Engineer: A lysine on a helix of archaeal acylphosphatase, our target, meets both CDR2 and CDR3 of a nanobody binder.

The target sequence is MKKSIRVYITGNIQGIYFRSFIKENSERYNVKGFVRNLEDGRVEVFLEGNSEDVNKMIEVCKIGPKNAQVRDVQTKQEKFQDFKNFKVLHI

The starting nanobody is QVQLQESGGGLVQPGSSLRLSCAASGFTFDKAFMHWVRQAPGKGPEWVSIISYDGGLTNYATSVKGRFSISRDNPSKTLYLQMNSLRPEDSAVYYCARSDPGSGISTTGGEGFAYRGQGTQVTVSS

The predicted pose of the binder on its target:
Amino acid sequence: MKKSIRVYITGNIQGIYFRSFIKENSERYNVKGFVRNLEDGRVEVFLEGNSEDVNKMIEVCKIGPKNAQVRDVQTKQEKFQDFKNFKVLHI
Amino acid sequence: QVQLQESGGGLVQPGSSLRLSCAASGFTFDKAFMHWVRQAPGKGPEWVSIISYDGGLTNYATSVKGRFSISRDNPSKTLYLQMNSLRPEDSAVYYCARSDPGSGISTTGGEGFAYRGQGTQVTVSS
Repeated sequence: MKKSIRVYITGNIQGIYFRSFIKENSERYNVKGFVRNLEDGRVEVFLEGNSEDVNKMIEVCKIGPKNAQVRDVQTKQEKFQDFKNFKVLHI
Repeated sequence: QVQLQESGGGLVQPGSSLRLSCAASGFTFDKAFMHWVRQAPGKGPEWVSIISYDGGLTNYATSVKGRFSISRDNPSKTLYLQMNSLRPEDSAVYYCARSDPGSGISTTGGEGFAYRGQGTQVTVSS
């Protein structure tokens, strides 16, 4: 019913626009978690919620905003963390 | 069972337009994100475009941005690709595809596009 998925995204996925895009869509689909840039240039997204809604968000990660080019999306199942909202994390 | 059937390809001159269609059945089309992928002879698959289930989000490979337009008609369970200003390097077999929901993809390796049709040939001859 509920699931938690960690997503690693590679590509031309720049700046606050990518992270804002993920946050806006996660809120639209009632998915909790976070998004942040990693030092190696990847974007990490943690998605937690209803399984169907989390799956929609994984598909959204494949699209990205218009100025982004997503090359790879990798997923890893995680234990439930009980996030209450969706946050953009800063380094 | 998932079935996808592409059509609308052909032999055309550079600068021409073509509209590809993809008839879908065997799944809930209006809940699926859909893709176009193409493959030229001797090359690996190249991702072309994606559209969200309701058509509200789209994106394109850099090589086709501004020339190609993806669309869908959910009542008729049909996906489209309008291809304008065609170039010889657009020559390929074009496939519509559905990735597994909740799985990853690799656009450079062509992985994650498990459901696709037989394709439709587009040939742009100078």

Analyst: That is target K62, numbering sequentially along each chain rather than by an antibody scheme. CDR1 and CDR2 mostly face the target's helices, while CDR3 follows a strand at target R71 and V73. All structures and binding effects here are computed predictions, not laboratory measurements.

Engineer: Call the best design so far the parent sequence. Claim: the Y53R, I105D mutant is a better predicted binder. Agree or disagree?

Analyst: Disagree; it is predicted to bind far worse. Binder Y53 originally rests against target Y29, and binder I105 against target K62 and V73. The mutant cannot be placed reliably, so contacts cannot identify the cause.

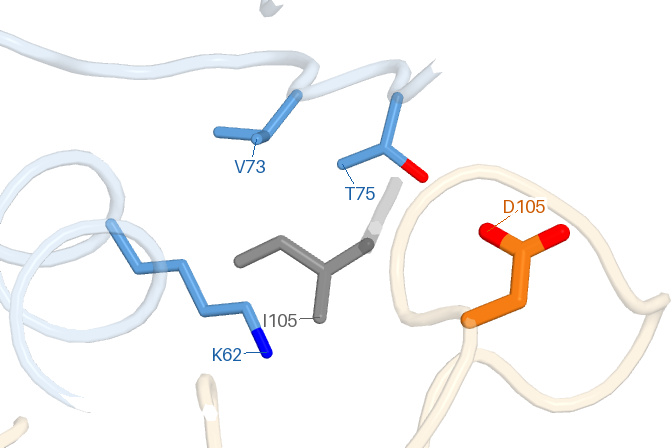
I105D is overlaid on the parent pose, with the old side chain gray, the new one orange, and target K62, V73 and T75 blue. Only one of the repeated predictions is pictured each time, with dashes for its possible hydrogen bonds; the description keeps to bonds found in a majority of the models.

Engineer: Is D54Y with D100Y a predicted improvement?

Analyst: No, a large step backward, with no dependable pose. Binder D54 forms a salt bridge with target R28, which tyrosine cannot reproduce, while binder D100 only grazes the helix. Lost charge or added bulk could be responsible.

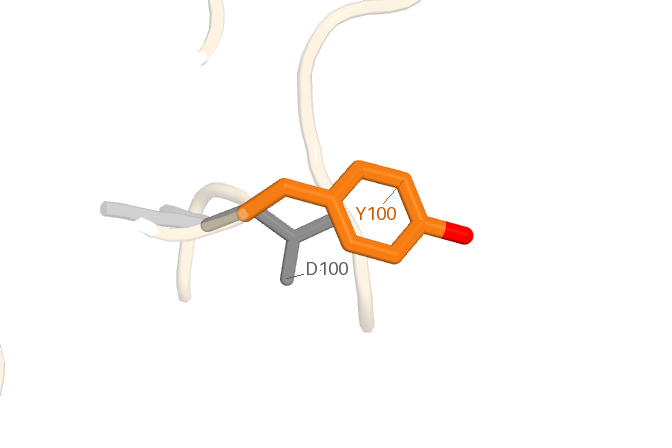
D100Y is shown, with no target residue close enough to draw.

Engineer: Do Y53D and L57I disrupt association?

Analyst: Yes, predicted association weakens. Binder D53 gains a hydrogen bond to target Y29 and a salt bridge to target K56, and binder I57 keeps leucine's partners. However, binder N59 and S99 lose hydrogen bonds to target A68 and K62, which may outweigh the gains.

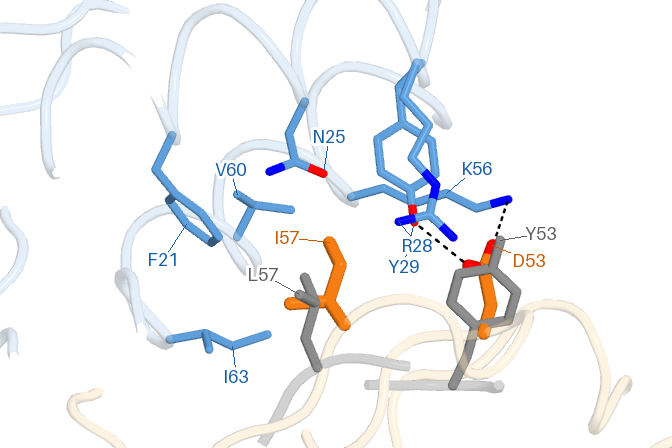
L57I and Y53D appear with target F21, Y29, K56 and I63.

Engineer: Describe the predicted affinity after Y53H, L57D, G104Q and S106D.

Analyst: It falls sharply, and the pose is uncertain. Binder L57 normally lies against target F21 and I63, a greasy patch that probably suits aspartate poorly, though that change is not isolated.

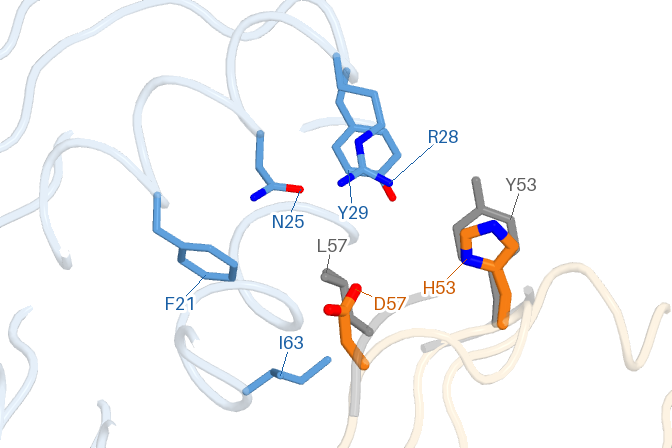
L57D and Y53H appear with target F21, Y29 and I63.

Engineer: Claim: Y53D, I105D, S106Y and T107S make a better binder. Agree?

Analyst: Disagree; predicted binding is about equal, in a shifted pose. Binder positions 105 and 107 give up their backbone bonds to the target strand. In apparent compensation, binder D53 forms salt bridges with target R28 and K56, and binder Y106 hydrogen-bonds to target E59. The parent sequence stays.

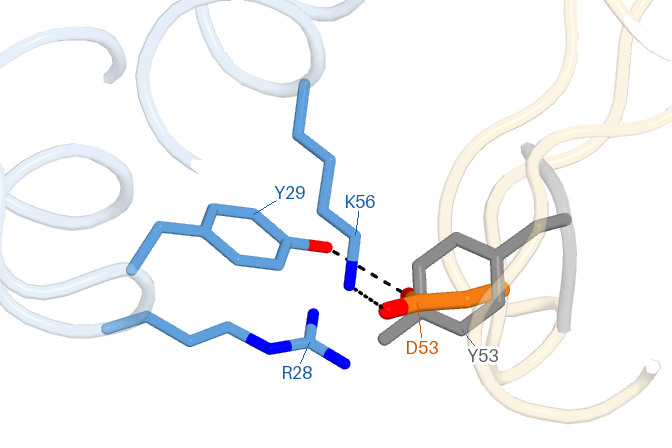
Y53D appears with target R28, Y29 and K56.

Engineer: Is I50L with Y53I an improvement?

Analyst: No, predicted binding is much poorer. Binder I50 sits against target K62 and I63, where different branching might fit badly, and binder position 53 loses the ring that meets target Y29. Without a trustworthy pose, both explanations are guesses.

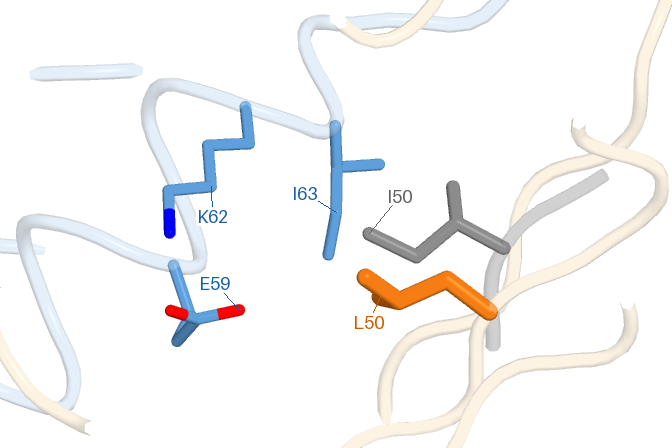
I50L appears with target E59, K62 and I63.

Engineer: Do L57Y, T58D, N59Y and G104A disrupt association?

Analyst: Yes, severely in the prediction, which settles on no clear arrangement. Binder N59 hydrogen-bonds to the target backbone at I63, P65 and A68. Tyrosine probably cannot replace that compact amide, although the other changes may contribute.

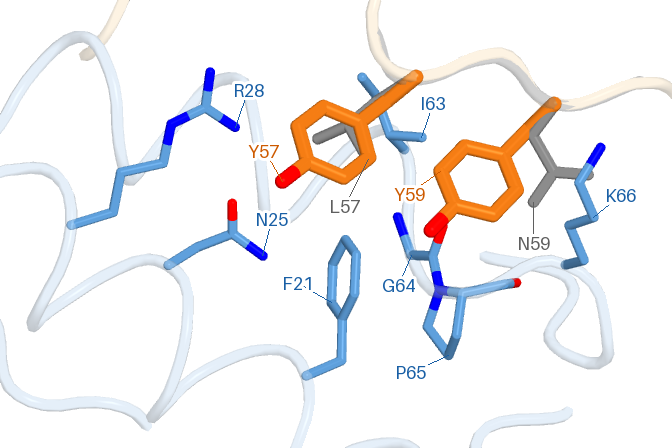
N59Y and L57Y are overlaid on the parent pose near target F21, I63 and P65.

Engineer: Describe the effect of T107F with A114D.

Analyst: Predicted affinity rises, and both changes enter the parent sequence. Binder F107 loses threonine's side-chain hydrogen bond but keeps the backbone pairing with target R71, and its packing extends to target K62 and V70. Binder D114 has no lasting contact, so the ring is the likelier, though unproven, cause.

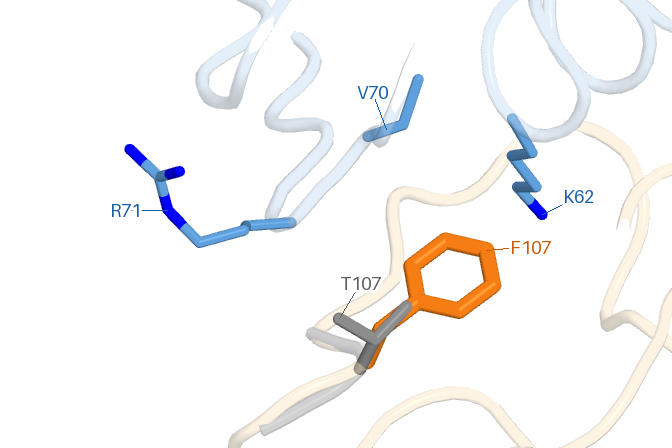
T107F appears with target K62, V70 and R71.

Engineer: Claim: the F33I, Y53R mutant beats the parent sequence. Agree?

Analyst: Agree, it is predicted to bind far better, and both changes carry forward. Binder Y53 only brushes the target in the parent sequence, whereas R53 forms salt bridges with target E52 and E59. Binder I33 still touches target E59 but leaves V60 and I63. The smaller residue may make room for arginine, which fares badly in its earlier combination with I105D.

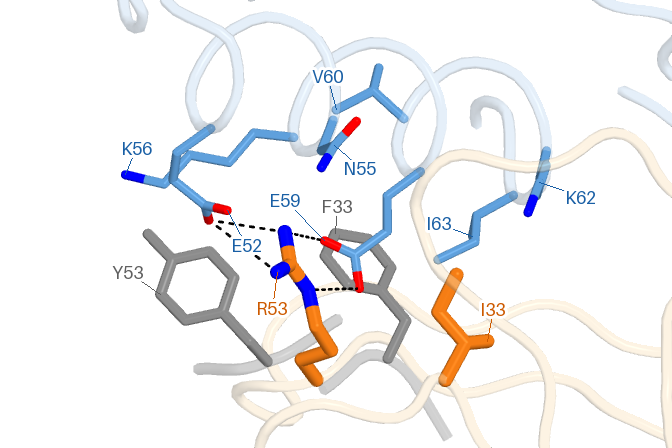
F33I and Y53R appear with target E52, E59, V60 and I63.

Engineer: Is S106Q with T108L an improvement?

Analyst: No, it is a predicted step backward. Binder S106 hydrogen-bonds to target D72, and binder T108 leans on target R71. Their replacements hardly touch the strand, suggesting that they fit its charged surface less well.

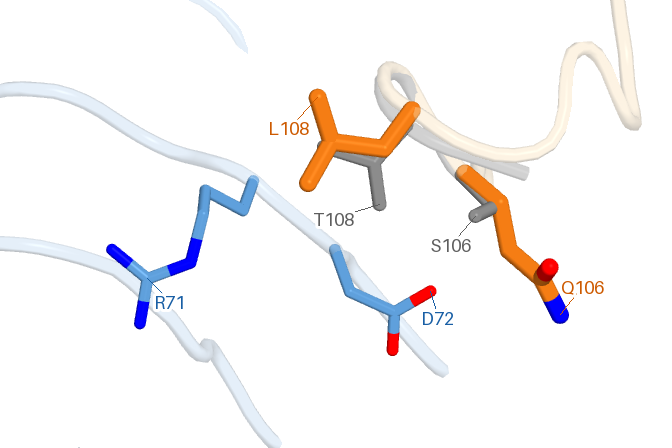
S106Q and T108L appear with target R71 and D72.

Engineer: Do G104D and I105Y disrupt association?

Analyst: Yes, modelled association suffers greatly. Yet binder D104 gains hydrogen bonds to target T75, and binder Y105 keeps isoleucine's contacts. Binder T108 comes away from target R71, but the contacts do not explain so large a drop.

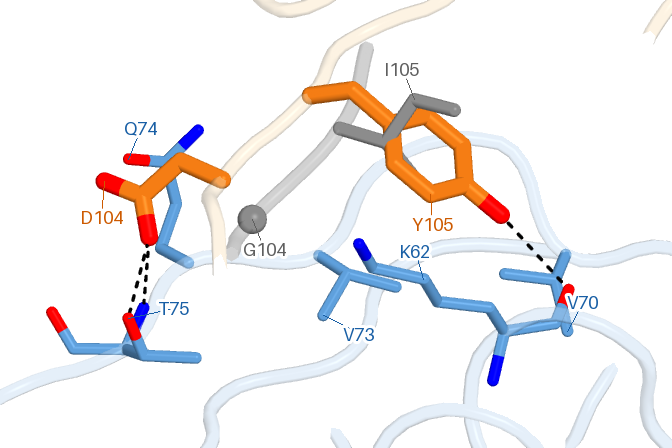
I105Y and G104D appear with target K62, V73, Q74 and T75.

Engineer: What happens to affinity with S52Y and S106Y?

Analyst: Predicted affinity falls steeply, with no reliable placement. Binder S52 lies against target E59, and binder S106 bonds to target D72. The rings may be too bulky for this pose, although the earlier shifted pose accommodates binder Y106.

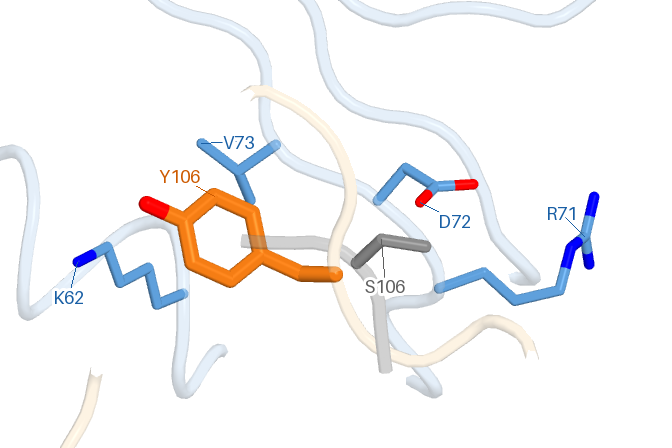
S106Y is overlaid on the parent pose near target K62, R71, D72 and V73.

Engineer: Claim: P101V with I105R binds better. Agree?

Analyst: Disagree; it is expected to bind far worse. Binder V101 gains helix contacts, but binder R105 stops packing against target K62 and V73, retaining only the backbone pairing. Binder F107 loses its packing too. Arginine's charge may be unwelcome beside the target lysine.

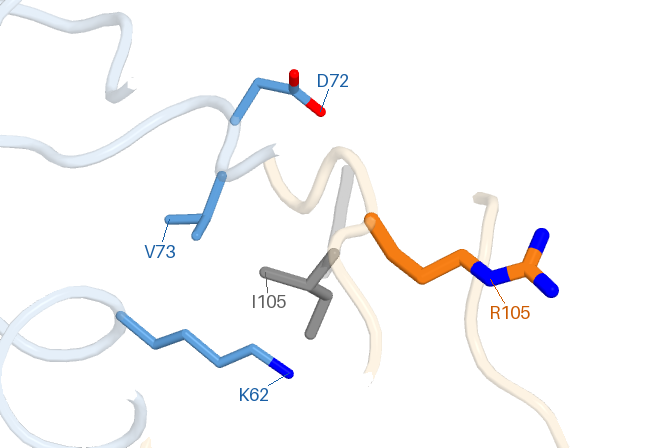
I105R appears with target K62, D72 and V73.

Engineer: Is the I50S, L57W, G104K, S106F mutant an improvement?

Analyst: No, a major predicted setback, without a credible pose. Binder I50 and L57 cover the hydrophobic patch around target I63. Shrinking one and enlarging the other may spoil that fit, but the CDR3 changes could also matter.

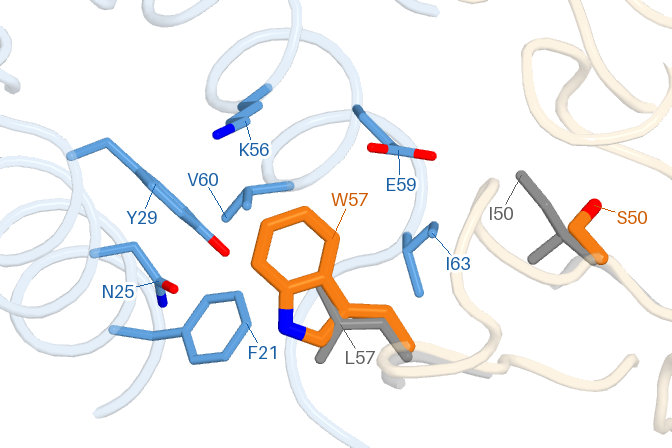
L57W and I50S are overlaid on the parent pose near target F21, V60 and I63.

Engineer: Do R53Y and F107T disrupt association?

Analyst: Yes, predicted association is much weaker. Binder Y53 still touches target E59 but cannot form salt bridges, and binder T107 no longer reaches target V70. Backbone bonds survive at both positions, which suggests that the side chains matter.

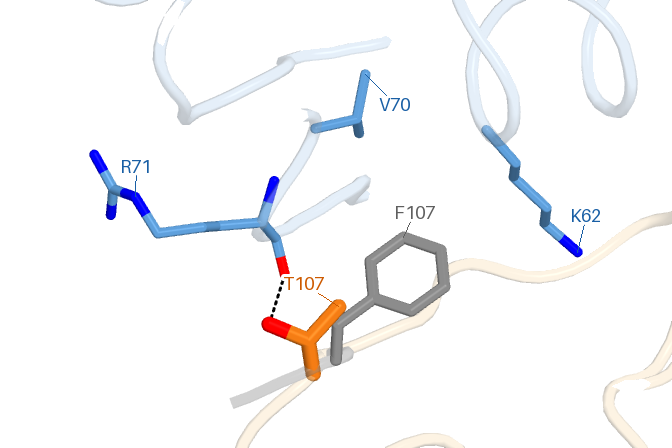
F107T appears with target K62, V70 and R71.

Engineer: Describe the effect of R53K with I105Y.

Analyst: Predicted affinity falls a long way. Binder K53 keeps the positive charge yet loses the salt bridges, perhaps because it lacks arginine's reach and broad tip. Binder Y105 retains its packing, while binder F107 leaves target V70. Both mutants containing I105Y fare badly, so lysine cannot take all the blame.

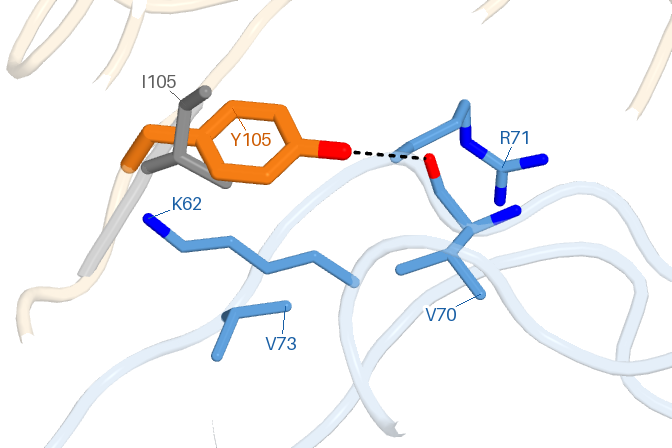
I105Y appears with target K62, V70, R71 and V73.

Engineer: Claim: G102D, G104S, T108E and G109T make a better binder. Agree?

Analyst: Agree, predicted binding improves, and this becomes the parent sequence. Where glycines only skim the target, binder D102 forms a salt bridge with target K3, and binder S104 hydrogen-bonds to target Q74 and T75. Binder E108 adds a salt bridge to target R71, while binder T109 makes no stable contact. Together these plausibly outweigh losses such as the bond from binder S106 to target D72.

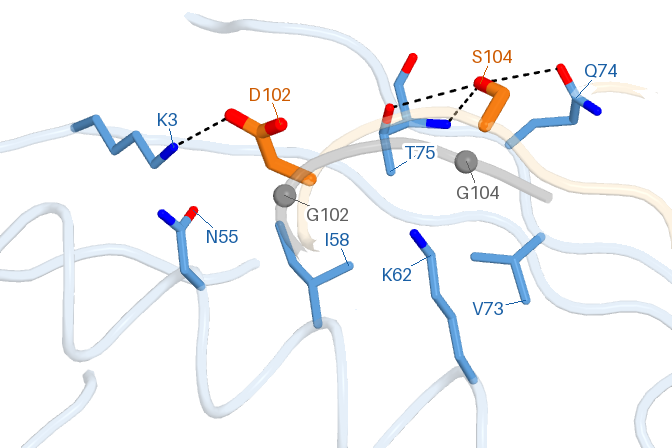
G102D and G104S appear with target K3, Q74 and T75.

Engineer: Is the R53Y, D102G, F107T, E108F mutant an improvement?

Analyst: No, it is predicted to be far worse. The salt bridges to target E52, E59, K3 and R71 disappear, along with packing against target V70. Lost charge pairing is a likely reason, though no change is isolated.

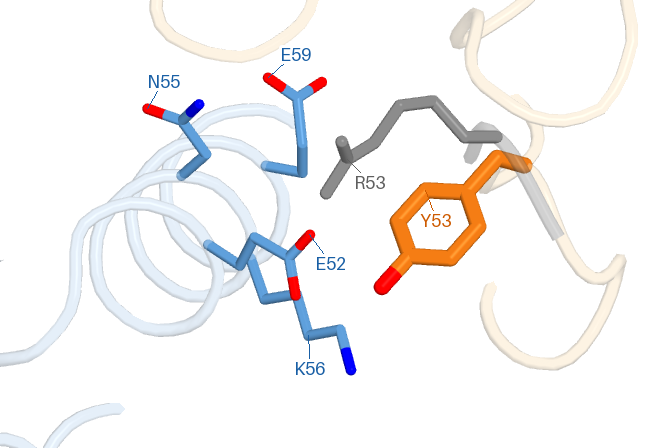
R53Y appears with target E52, N55, K56 and E59.

Engineer: Which design is best overall?

Analyst: The one carrying F33I, Y53R, G102D, G104S, T107F, T108E, G109T and A114D. It has a confidently modelled interface and is predicted to bind far better than the start.

Its sequence is QVQLQESGGGLVQPGSSLRLSCAASGFTFDKAIMHWVRQAPGKGPEWVSIISRDGGLTNYATSVKGRFSISRDNPSKTLYLQMNSLRPEDSAVYYCARSDPDSSISFETGEGFDYRGQGTQVTVSS

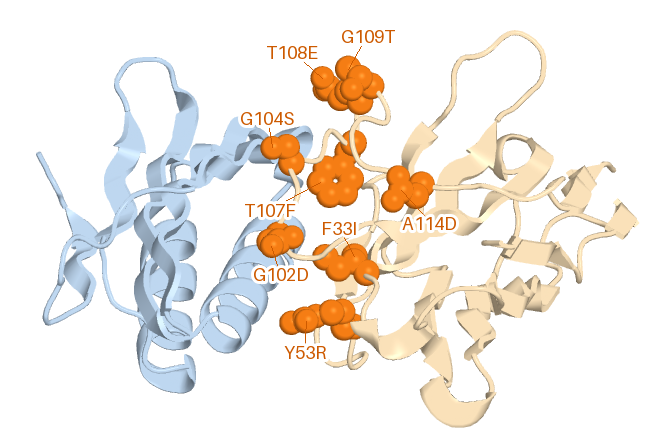
The final complex shows the target in pale blue, the binder in pale orange, and side chains that differ from the start as orange spheres.

Engineer: What does this target want from a binder?

Analyst: Along the helix, the predictions favor arginine at binder position 53 to pair with target E52 and E59, accompanied by binder I33. They favor keeping the aliphatic binder residues I50 and L57 over target I63, and binder N59 bonded to the neighboring target backbone.

Along the strand, they favor binder I105 and F107, which combine hydrophobic packing with backbone bonds to target V73 and R71. Around these, acidic binder residues at 102 and 108 meet target K3 and R71, and a small hydroxyl at binder 104 meets target Q74 and T75. The CDR3 backbone holds target K62.

In this pose, the predictions discourage replacing binder R53, even with lysine, putting tyrosine or a charge at binder 105, and adding bulk at binder 52, 57 or 106. Every mutant combines changes, so these preferences are firmer for the combinations than for any single residue.